Designing a minibinder against a cyanobacterial FAD-dependent oxidoreductase

The target is an FAD-dependent oxidoreductase from Cyanophyceae, possibly just one domain of it.

Target sequence: MTYTPDDVWRLLGELIVAQKETERRFQETERLLKEQSQETERLLKERSQATDKQIKQVSQQLGKLGNRLGEFVEWQVRPAAVRLFRERGIDVHE

Starting binder sequence: NIIKKIKKILKKIQEILKSEAKTLIKEQKKKIQKIKKILEASGGKPFTKAQNKAIKKQARKVKKLDAIANALIDILNELIKISKILKKIEKEED

Modelled complex:
Amino acid sequence: MTYTPDDVWRLLGELIVAQKETERRFQETERLLKEQSQETERLLKERSQATDKQIKQVSQQLGKLGNRLGEFVEWQVRPAAVRLFRERGIDVHE
Amino acid sequence: NIIKKIKKILKKIQEILKSEAKTLIKEQKKKIQKIKKILEASGGKPFTKAQNKAIKKQARKVKKLDAIANALIDILNELIKISKILKKIEKEED
């Protein structure tokens, strides 16, 4: 596919809008994580007990998160990047 | 204590994912700038074959970085859900 200058102007507009929204989402998440970290520490200091049901719910969410993080790193970030570089003849080792 | 272990794991994951998302967003911005420079260098004239290939390559990388950054943000938002579950557990014991 061959781009014209008008095509690239439209493409840049789309890419910039998407990038700004991604950055906005990240900044909001960063703010919430800071607030969450402060609140979570206070709550954990005050309470050390939880029902078996609630512990199971948290453990299940951690398992889901661990699986999702493992898939993300394996398929989309580190292993994919290393494999891509090796396919292009770039020696990348950790 | 399982609550303390969950807190440690959450904090580590949050820091890793936050750092990676920030890096990907910075790389995304740099690649958008590369496309802008190619457009500016053309002066409104049709792109050479080399310029067209470079635009295609950079646009593809920008879109991939955006998808990865948004996946990291989604995972961070799942961590926020886990904190809400912990807060709900502590309120229900009152």
């Amino acid at each position: 596919m061959t781009y014209t200058p008008d095509d690239v102007w439209r493409l840049l507009g789309e890419l910039i809008v998407a990038q700004k929204e991604t950055e906005r989402r990240f900044q909001e998440t960063e703010r919430l994580l800071k607030e969450q970290s402060q609140e979570t520490e206070r709550l954990l200091k005050e309470r050390s007990q939880a029902t078996d049901k609630q512990i199971k719910q948290v453990s299940q969410q951690l398992g889901k998160l661990g699986n999702r993080l493992g898939e993300f790193v394996e398929w989309q970030v580190r292993p994919a990047a290393v494999r891509l570089f090796r396919e292009r003849g770039i020696d990348v080792h950790e | 204590n399982i609550i303390k272990k969950i807190k440690k794991i959450l904090k580590k994951i949050q820091e890793i994912l936050k750092s990676e998302a920030k890096t990907l967003i910075k790389e995304q911005k740099k690649k958008i700038q590369k496309i802008k420079k190619i457009l500016e260098a053309s002066g409104g004239k049709p792109f050479t074959k080399a310029q067209n290939k470079a635009i295609k390559k950079q646009a593809r990388k920008v879109k991939k970085l955006d998808a990865i950054a948004n996946a990291l943000i989604d995972i961070l938002n799942e961590l926020i859900k886990i904190s809400k579950i912990l807060k709900k557990i502590e309120k229900e014991e009152d």

Every structure here is computed, and every verdict on binding comes from a prediction about the interface, not from a measurement.

The first mutant combines I55S, K63L and L79R, all in the binder's second helix, and the takeaway is that predicted binding deteriorates. In the template, meaning the best design so far, I55 rests against target Y3 and V8, K63 against L15, and L79 against L65. The mutant cannot be placed reliably, so its contacts are unknown. Shrinking one hydrophobic side chain and putting a charge in place of another are both plausible costs. The starting design remains the template.

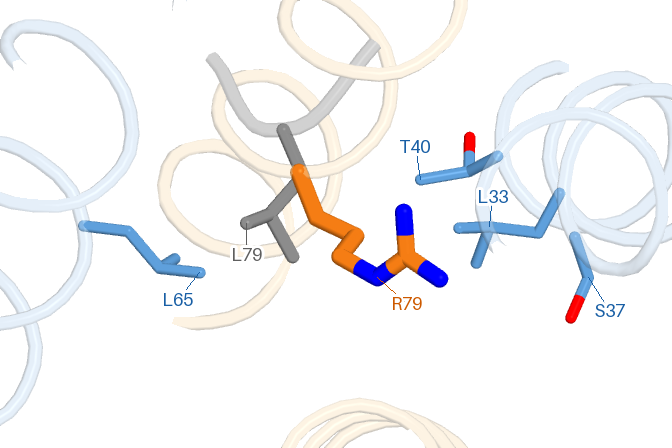
L79R is shown near target L33, S37, T40 and L65, with the old side chain gray, the new one orange and target residues blue. Each close-up shows one of several predicted models, with close polar atoms joined by dashes; the text counts only contacts that most of the models share.

For this binder, E20A and K22L in the first helix, together with D66Y in the second, are predicted to hinder binding. E20 has no consistent partner in the template, K22 lies against target F26, and D66 hydrogen-bonds to target T22. The mutant again has no dependable pose. Tyrosine may be too bulky at position 66, but the other mutations could contribute, and none is kept.

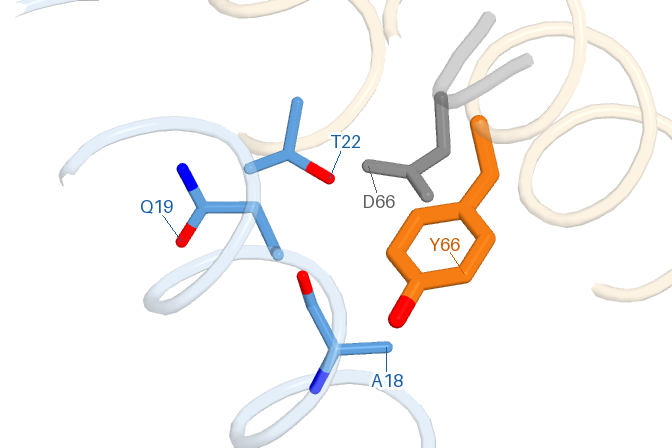
D66Y is shown with target A18, Q19 and T22.

Against the target, I25W makes for a far worse binder in the prediction. I25, in the first helix, nestles among target T22, E23 and F26, and with tryptophan there no credible complex emerges. Since this is a lone mutation, the loss belongs to it. The likely reason is that an indole ring cannot fit a space that suits isoleucine, so I25 stays.

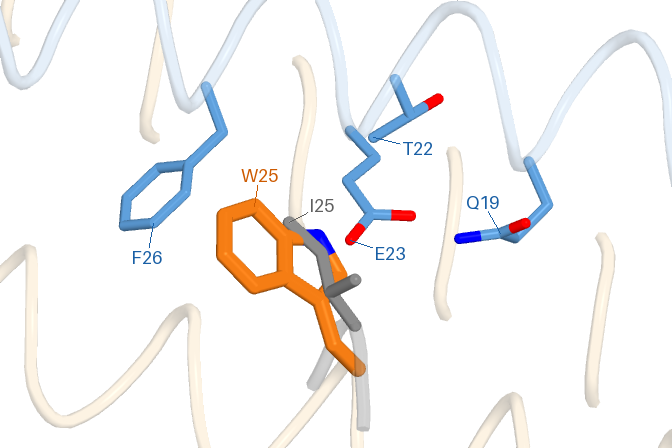
I25W, overlaid on the earlier design's pose, is shown with target Q19, T22, E23 and F26.

With K56V and E90R, both in the second helix, predicted binding holds steady. Valine keeps the contact with target Y3 but gives up the lysine's hydrogen bond to the M1 backbone. Arginine still meets target L43 but loses the glutamate's contact and backbone hydrogen bond with R47, and binder D94 loses its salt bridge to R47. New contacts from binder I16 and L17 to target F85 may compensate. The template is unchanged.

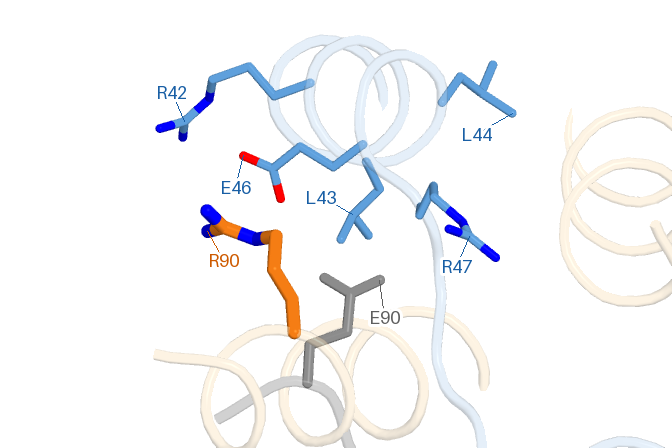
E90R is shown with target R42, L43, L44, E46 and R47.

L39M, in the first helix, is computed to be binding-neutral. Leucine covers target P5, V8 and W9, while methionine holds only V8 and W9, and binder N52 comes against target Y3. One hydrophobic side chain seems to serve about as well as the other, and the mutation is not adopted.

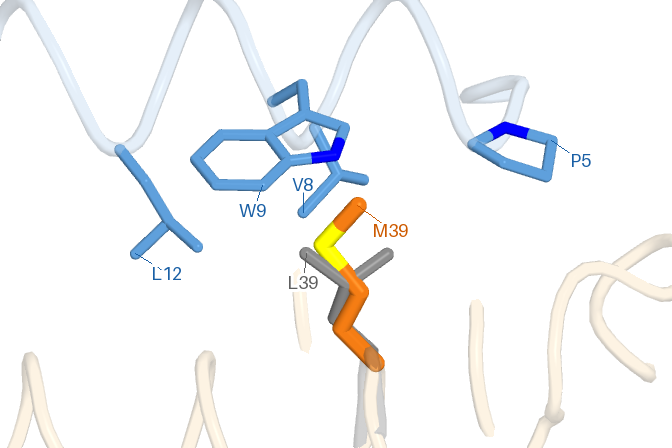
L39M is shown with target P5, V8, W9 and L12, the old binder overlaid on the new pose.

I13M in the first helix and E90N in the second make for an essentially unchanged binder in the prediction. I13 only grazes target L65, whereas methionine reaches target I90. Asparagine at binder position 90 lets go of R47 and just brushes L43, while binder I16 picks up target L84, F85 and R88. The gains and losses may cancel, and neither mutation is kept.

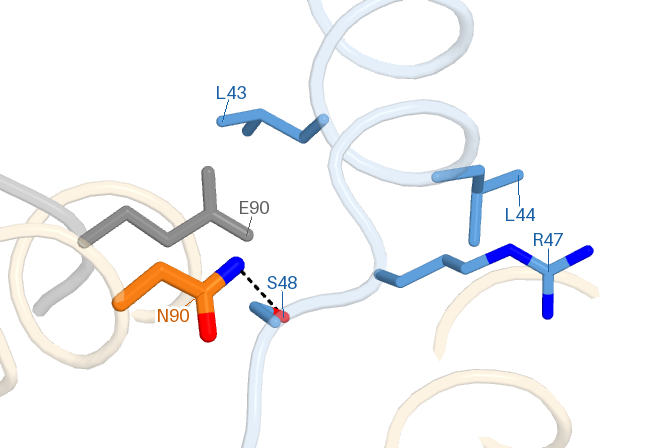
E90N is shown with target L43, L44, R47 and S48.

The takeaway for F47Y with L76E is that modelled binding deteriorates. F47, in the loop between the binder's helices, sits against target Y3, T4, P5 and V8, and L76, in the second helix, against T29 and L33. The mutant's placement is too uncertain to read. Both mutations add polarity to hydrophobic contacts, and burying a glutamate is usually expensive, but their effects cannot be separated. Both are dropped.

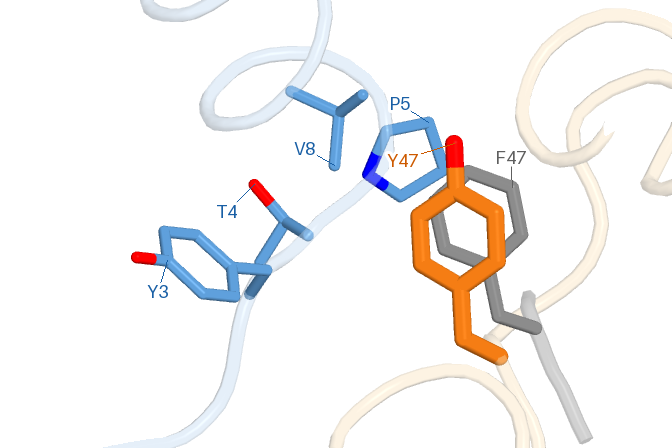
F47Y is shown with target Y3, T4, P5 and V8.

K18R and L39S in the first helix, with D74S in the second, are predicted to be binding-neutral. Arginine keeps the lysine's contacts with target F26 and E30, adds L33, and forms a salt bridge with E30. S39 retains only a faint touch on target V8, and S74 replaces a salt bridge to target R25 with a hydrogen bond. Either the arginine offsets these losses or positions 39 and 74 are forgiving. The template stands.

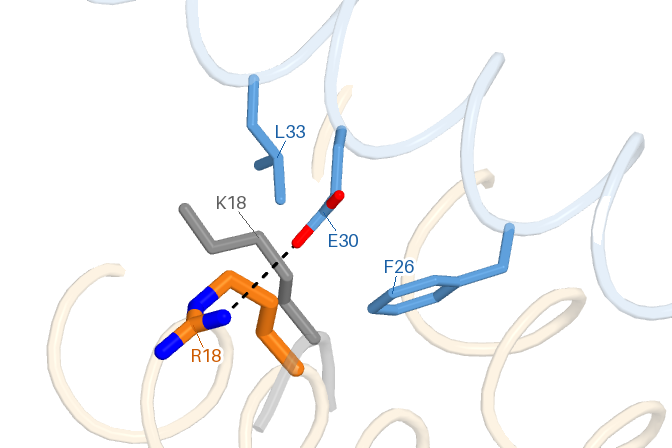
K18R is shown with target F26, E30 and L33.

E90L, near the end of the second helix, makes for a better predicted binder. Leucine preserves the contacts with target L43 and R47, including the backbone hydrogen bond, and adds L44. Binder K18 also gains target L33. A nonpolar side chain probably suits the target's neighboring leucines, and unlike the arginine and asparagine tried here, it does so without giving up R47. This mutant becomes the template.

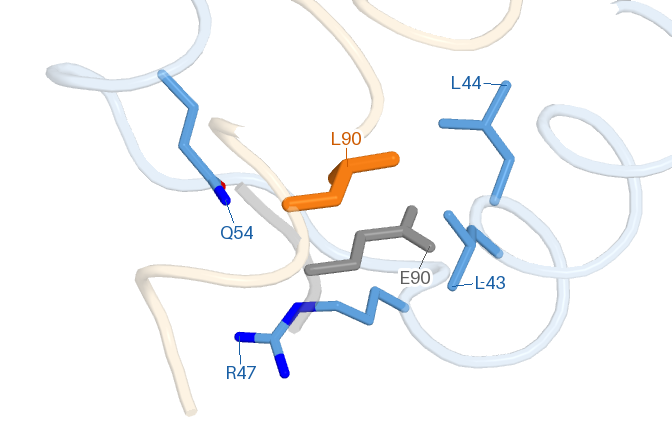
E90L is shown with target L43, L44, R47 and Q54.

With K4E in the first helix and D66L and K87N in the second, predicted binding improves. K4 has no regular partner, and E4 only skims target L44. L66 exchanges the aspartate's hydrogen bond to target T22 for packing against A18 and Q19. N87 keeps the lysine's contacts with target E39 and L43 and adds hydrogen bonds to Q36 and T40, including their backbones. The new packing and the new hydrogen bonds are both reasonable explanations, though neither is tested alone. All three mutations enter the template.

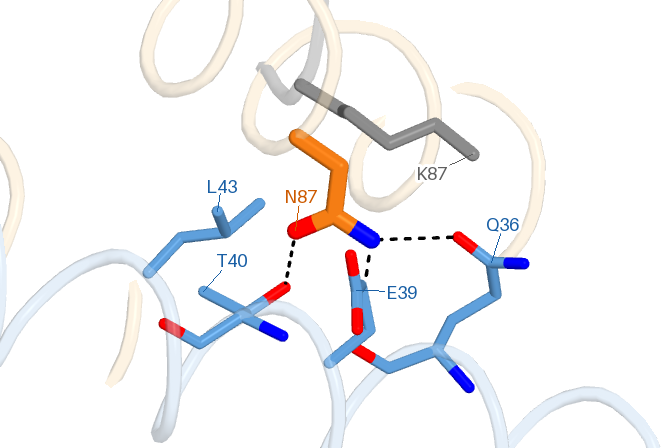
K87N is shown with target Q36, E39, T40 and L43.

For this binder, K11P, F47N and I73K together are expected to hinder binding severely. K11, in the first helix, only grazes target S37, and proline makes no lasting contact while probably disrupting the helix. N47 loses the loop's whole hold on target Y3, T4, P5 and V8. K73, in the second helix, gives up the isoleucine's contacts with target T22 and F26 and puts a positive charge beside R25. The binder shifts on the target, and any of these mutations could be responsible. All are discarded.

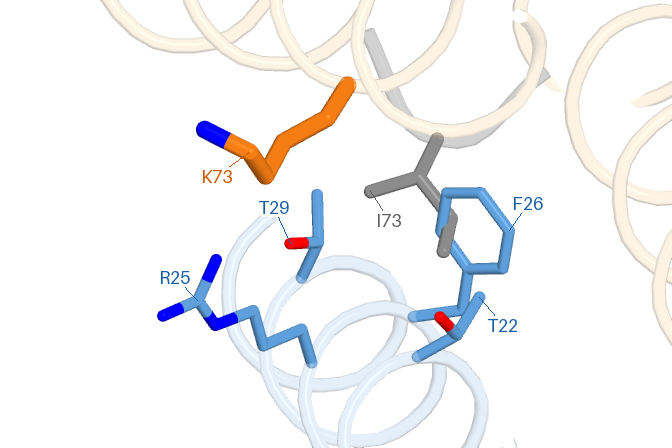
I73K is shown with target T22, R25, F26 and T29.

K11H and I16D, both in the first helix, make for an unchanged binder as modelled. Histidine touches target S37 as lightly as lysine does. Aspartate loses the isoleucine's contact with target F85 but stays against R88 and forms a salt bridge with it, apparently an even trade. Neither mutation is carried forward.

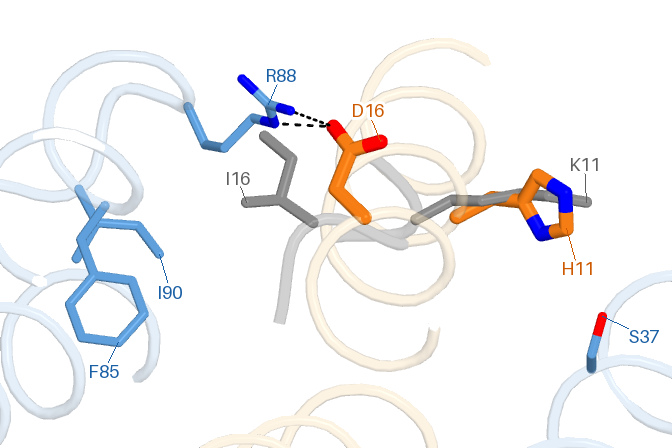
I16D and K11H are shown with target S37, F85, R88 and I90.

The takeaway for I82L, in the second helix, is that computed binding holds steady. Isoleucine meets target Q61, L62 and L65, and leucine keeps Q61 and L62, while binder E93 gains a backbone hydrogen bond to target R47. The L65 contact appears dispensable, and the template keeps I82.

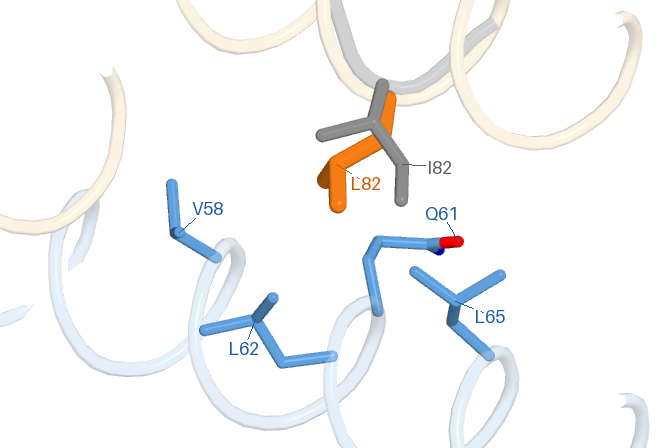
I82L is shown with target V58, Q61, L62 and L65.

Q14R, in the first helix, is predicted to be binding-neutral. Both side chains lie against target L33, and the added charge finds no salt bridge. The pose does move: binder I2, I6 and I9 gain target K56, S59 and L62, respectively, while binder K7 loses T40 and K18 loses F26 and L33. The rearrangement brings no net advantage, so Q14 stays.

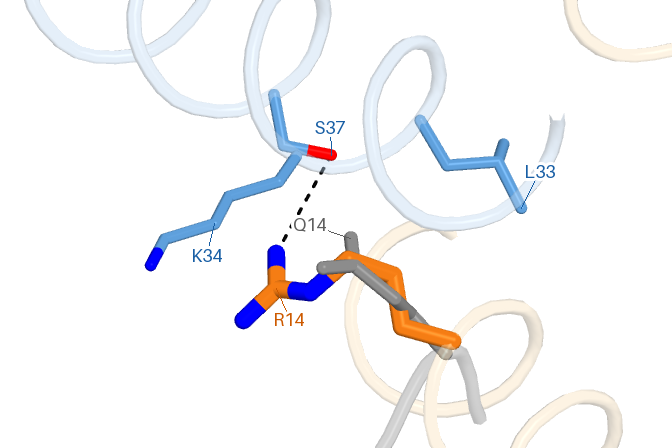
Q14R is shown with target L33, K34 and S37.

I73D and I82V, both in the second helix, leave the binder about as good as before in the prediction. Aspartate gives up target T22 and F26 but forms a salt bridge with R25 and a hydrogen bond with T29. Valine keeps only target Q61, losing L62 and L65. Polar bonds can apparently stand in for packing at position 73, and an acid is a more natural neighbor for R25 than the earlier lysine. The template does not change.

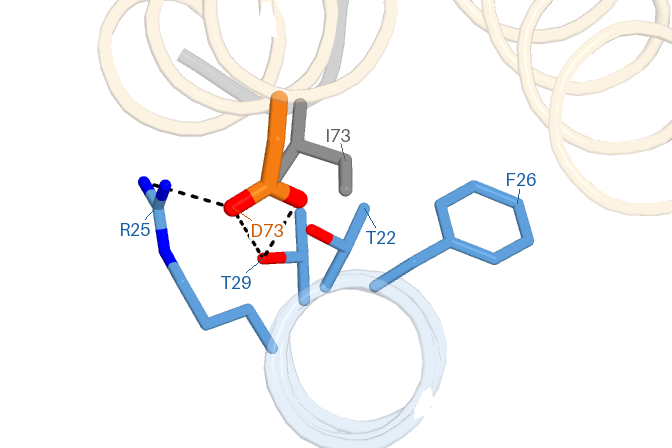
I73D is shown with target T22, R25, F26 and T29.

With K63I and L86V in the second helix, predicted binding holds steady. Isoleucine makes less contact with target L15 than the long lysine does, and binder A59 slips off target L11. Valine still reaches target V58, as leucine does. These contacts seem to tolerate some trimming, but neither mutation is kept.

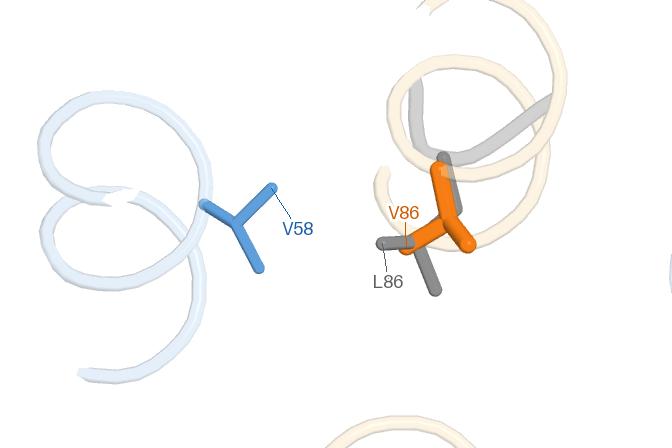
L86V is shown with target V58.

L66K and L76M, also in the second helix, are predicted to hinder binding. Lysine keeps target A18 but loses the leucine's contact with Q19, and methionine trades target L33 for F26 while holding T29. The pose shifts, taking binder K7 off target T40 and K18 off L33, although binder Q14 gains a hydrogen bond to S37. Leucine may simply fit better at one or both positions, and the template retains it at each.

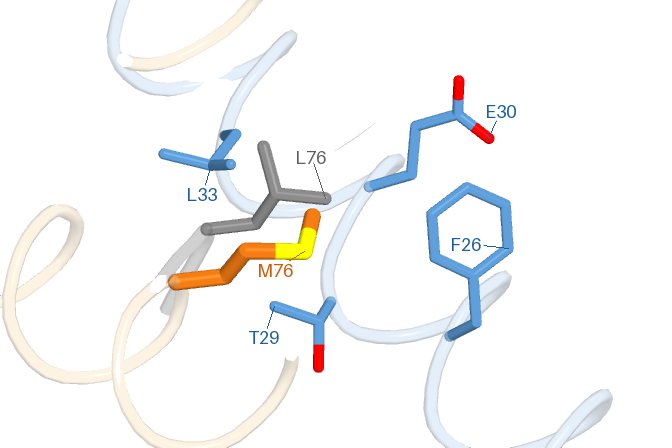
L76M is shown with target F26, T29, E30 and L33.

Against the target, K7L and K11M in the first helix make for a better predicted binder. Leucine keeps the lysine's contact with target T40. Methionine turns a glancing touch on target S37 into packing across S37, T40 and E41, which histidine did not achieve. Binder E4 gains a salt bridge to target R47 and K8 meets L44, while N87 loses its hydrogen bond to Q36 and L90 leaves L43 and L44. A closer, less charged fit along the first helix plausibly outweighs those losses. The pair joins the template, with credit shared.

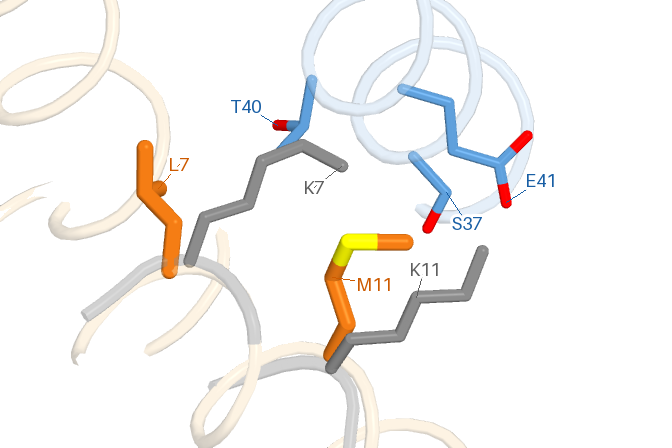
K7L and K11M are shown with target S37, T40 and E41, the old binder overlaid on the new pose.

The takeaway for K18F and L39I in the first helix, with L90F in the second, is that predicted binding deteriorates. F18 meets the same target F26, E30 and L33 as the lysine. I39 loses target P5, but so did methionine and serine without a net penalty. F90 gains target L43 and L44 yet loses the backbone hydrogen bond to R47, and binder E4 loses its salt bridge to R47. A looser hold on that arginine may matter, though earlier mutants tolerated losses there, so the contacts do not settle the cause. These mutations are not kept.

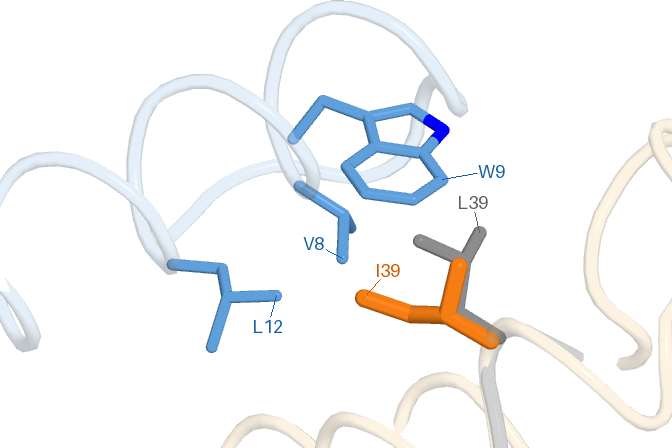
L39I is shown with target V8, W9 and L12, the old binder overlaid on the new pose.

The best design overall carries K4E, K7L, K11M, D66L, K87N and E90L. It is predicted to bind far better than the starting design, with a confidently modelled interface.

Final binder sequence: NIIEKILKILMKIQEILKSEAKTLIKEQKKKIQKIKKILEASGGKPFTKAQNKAIKKQARKVKKLLAIANALIDILNELIKISKILNKILKEED

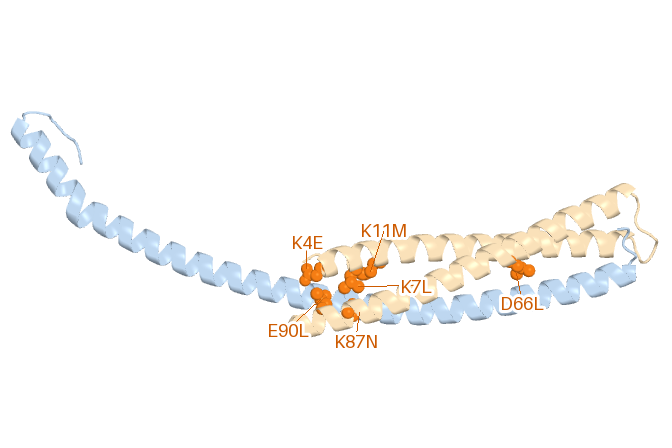
The final complex is shown with the target pale blue, the binder pale orange and the side chains that differ from the start as orange spheres.

The predictions favor a binder that lays both helices along the target from its N-terminus to R47. At the target's N-terminal end, binder F47 and I55 cover Y3 and V8, and I32 and I35 continue the hydrophobic seam over L12, L15 and I16. In the middle, binder I25 fits against target T22, E23 and F26, with L76 and I80 covering the stretch from T29 to L33. These positions are best left hydrophobic and near their present size. The evidence is direct for I25, but comes from combined mutations or contacts alone for the rest.

The predicted gains come with medium-sized nonpolar side chains: leucine at binder position 90 beside target R47, leucine at 66 against A18 and Q19, and leucine at 7 with methionine at 11 around T40. They are accompanied by an asparagine at 87 that hydrogen-bonds to T40 and a glutamate at 4 that joins E93 and D94 in pairing with R47. Only E90L is shown to help the prediction on its own. Binder positions 14, 39 and 82 accept substitutions without benefit, and position 73 accepts an acid facing target R25.

The clearest thing to avoid is tryptophan at binder position 25. With less certainty, the predictions also disfavor aromatics at 66 and 90, polar replacements at 47, 55, 76 and 79, a positive charge beside target R25, and proline within the first helix.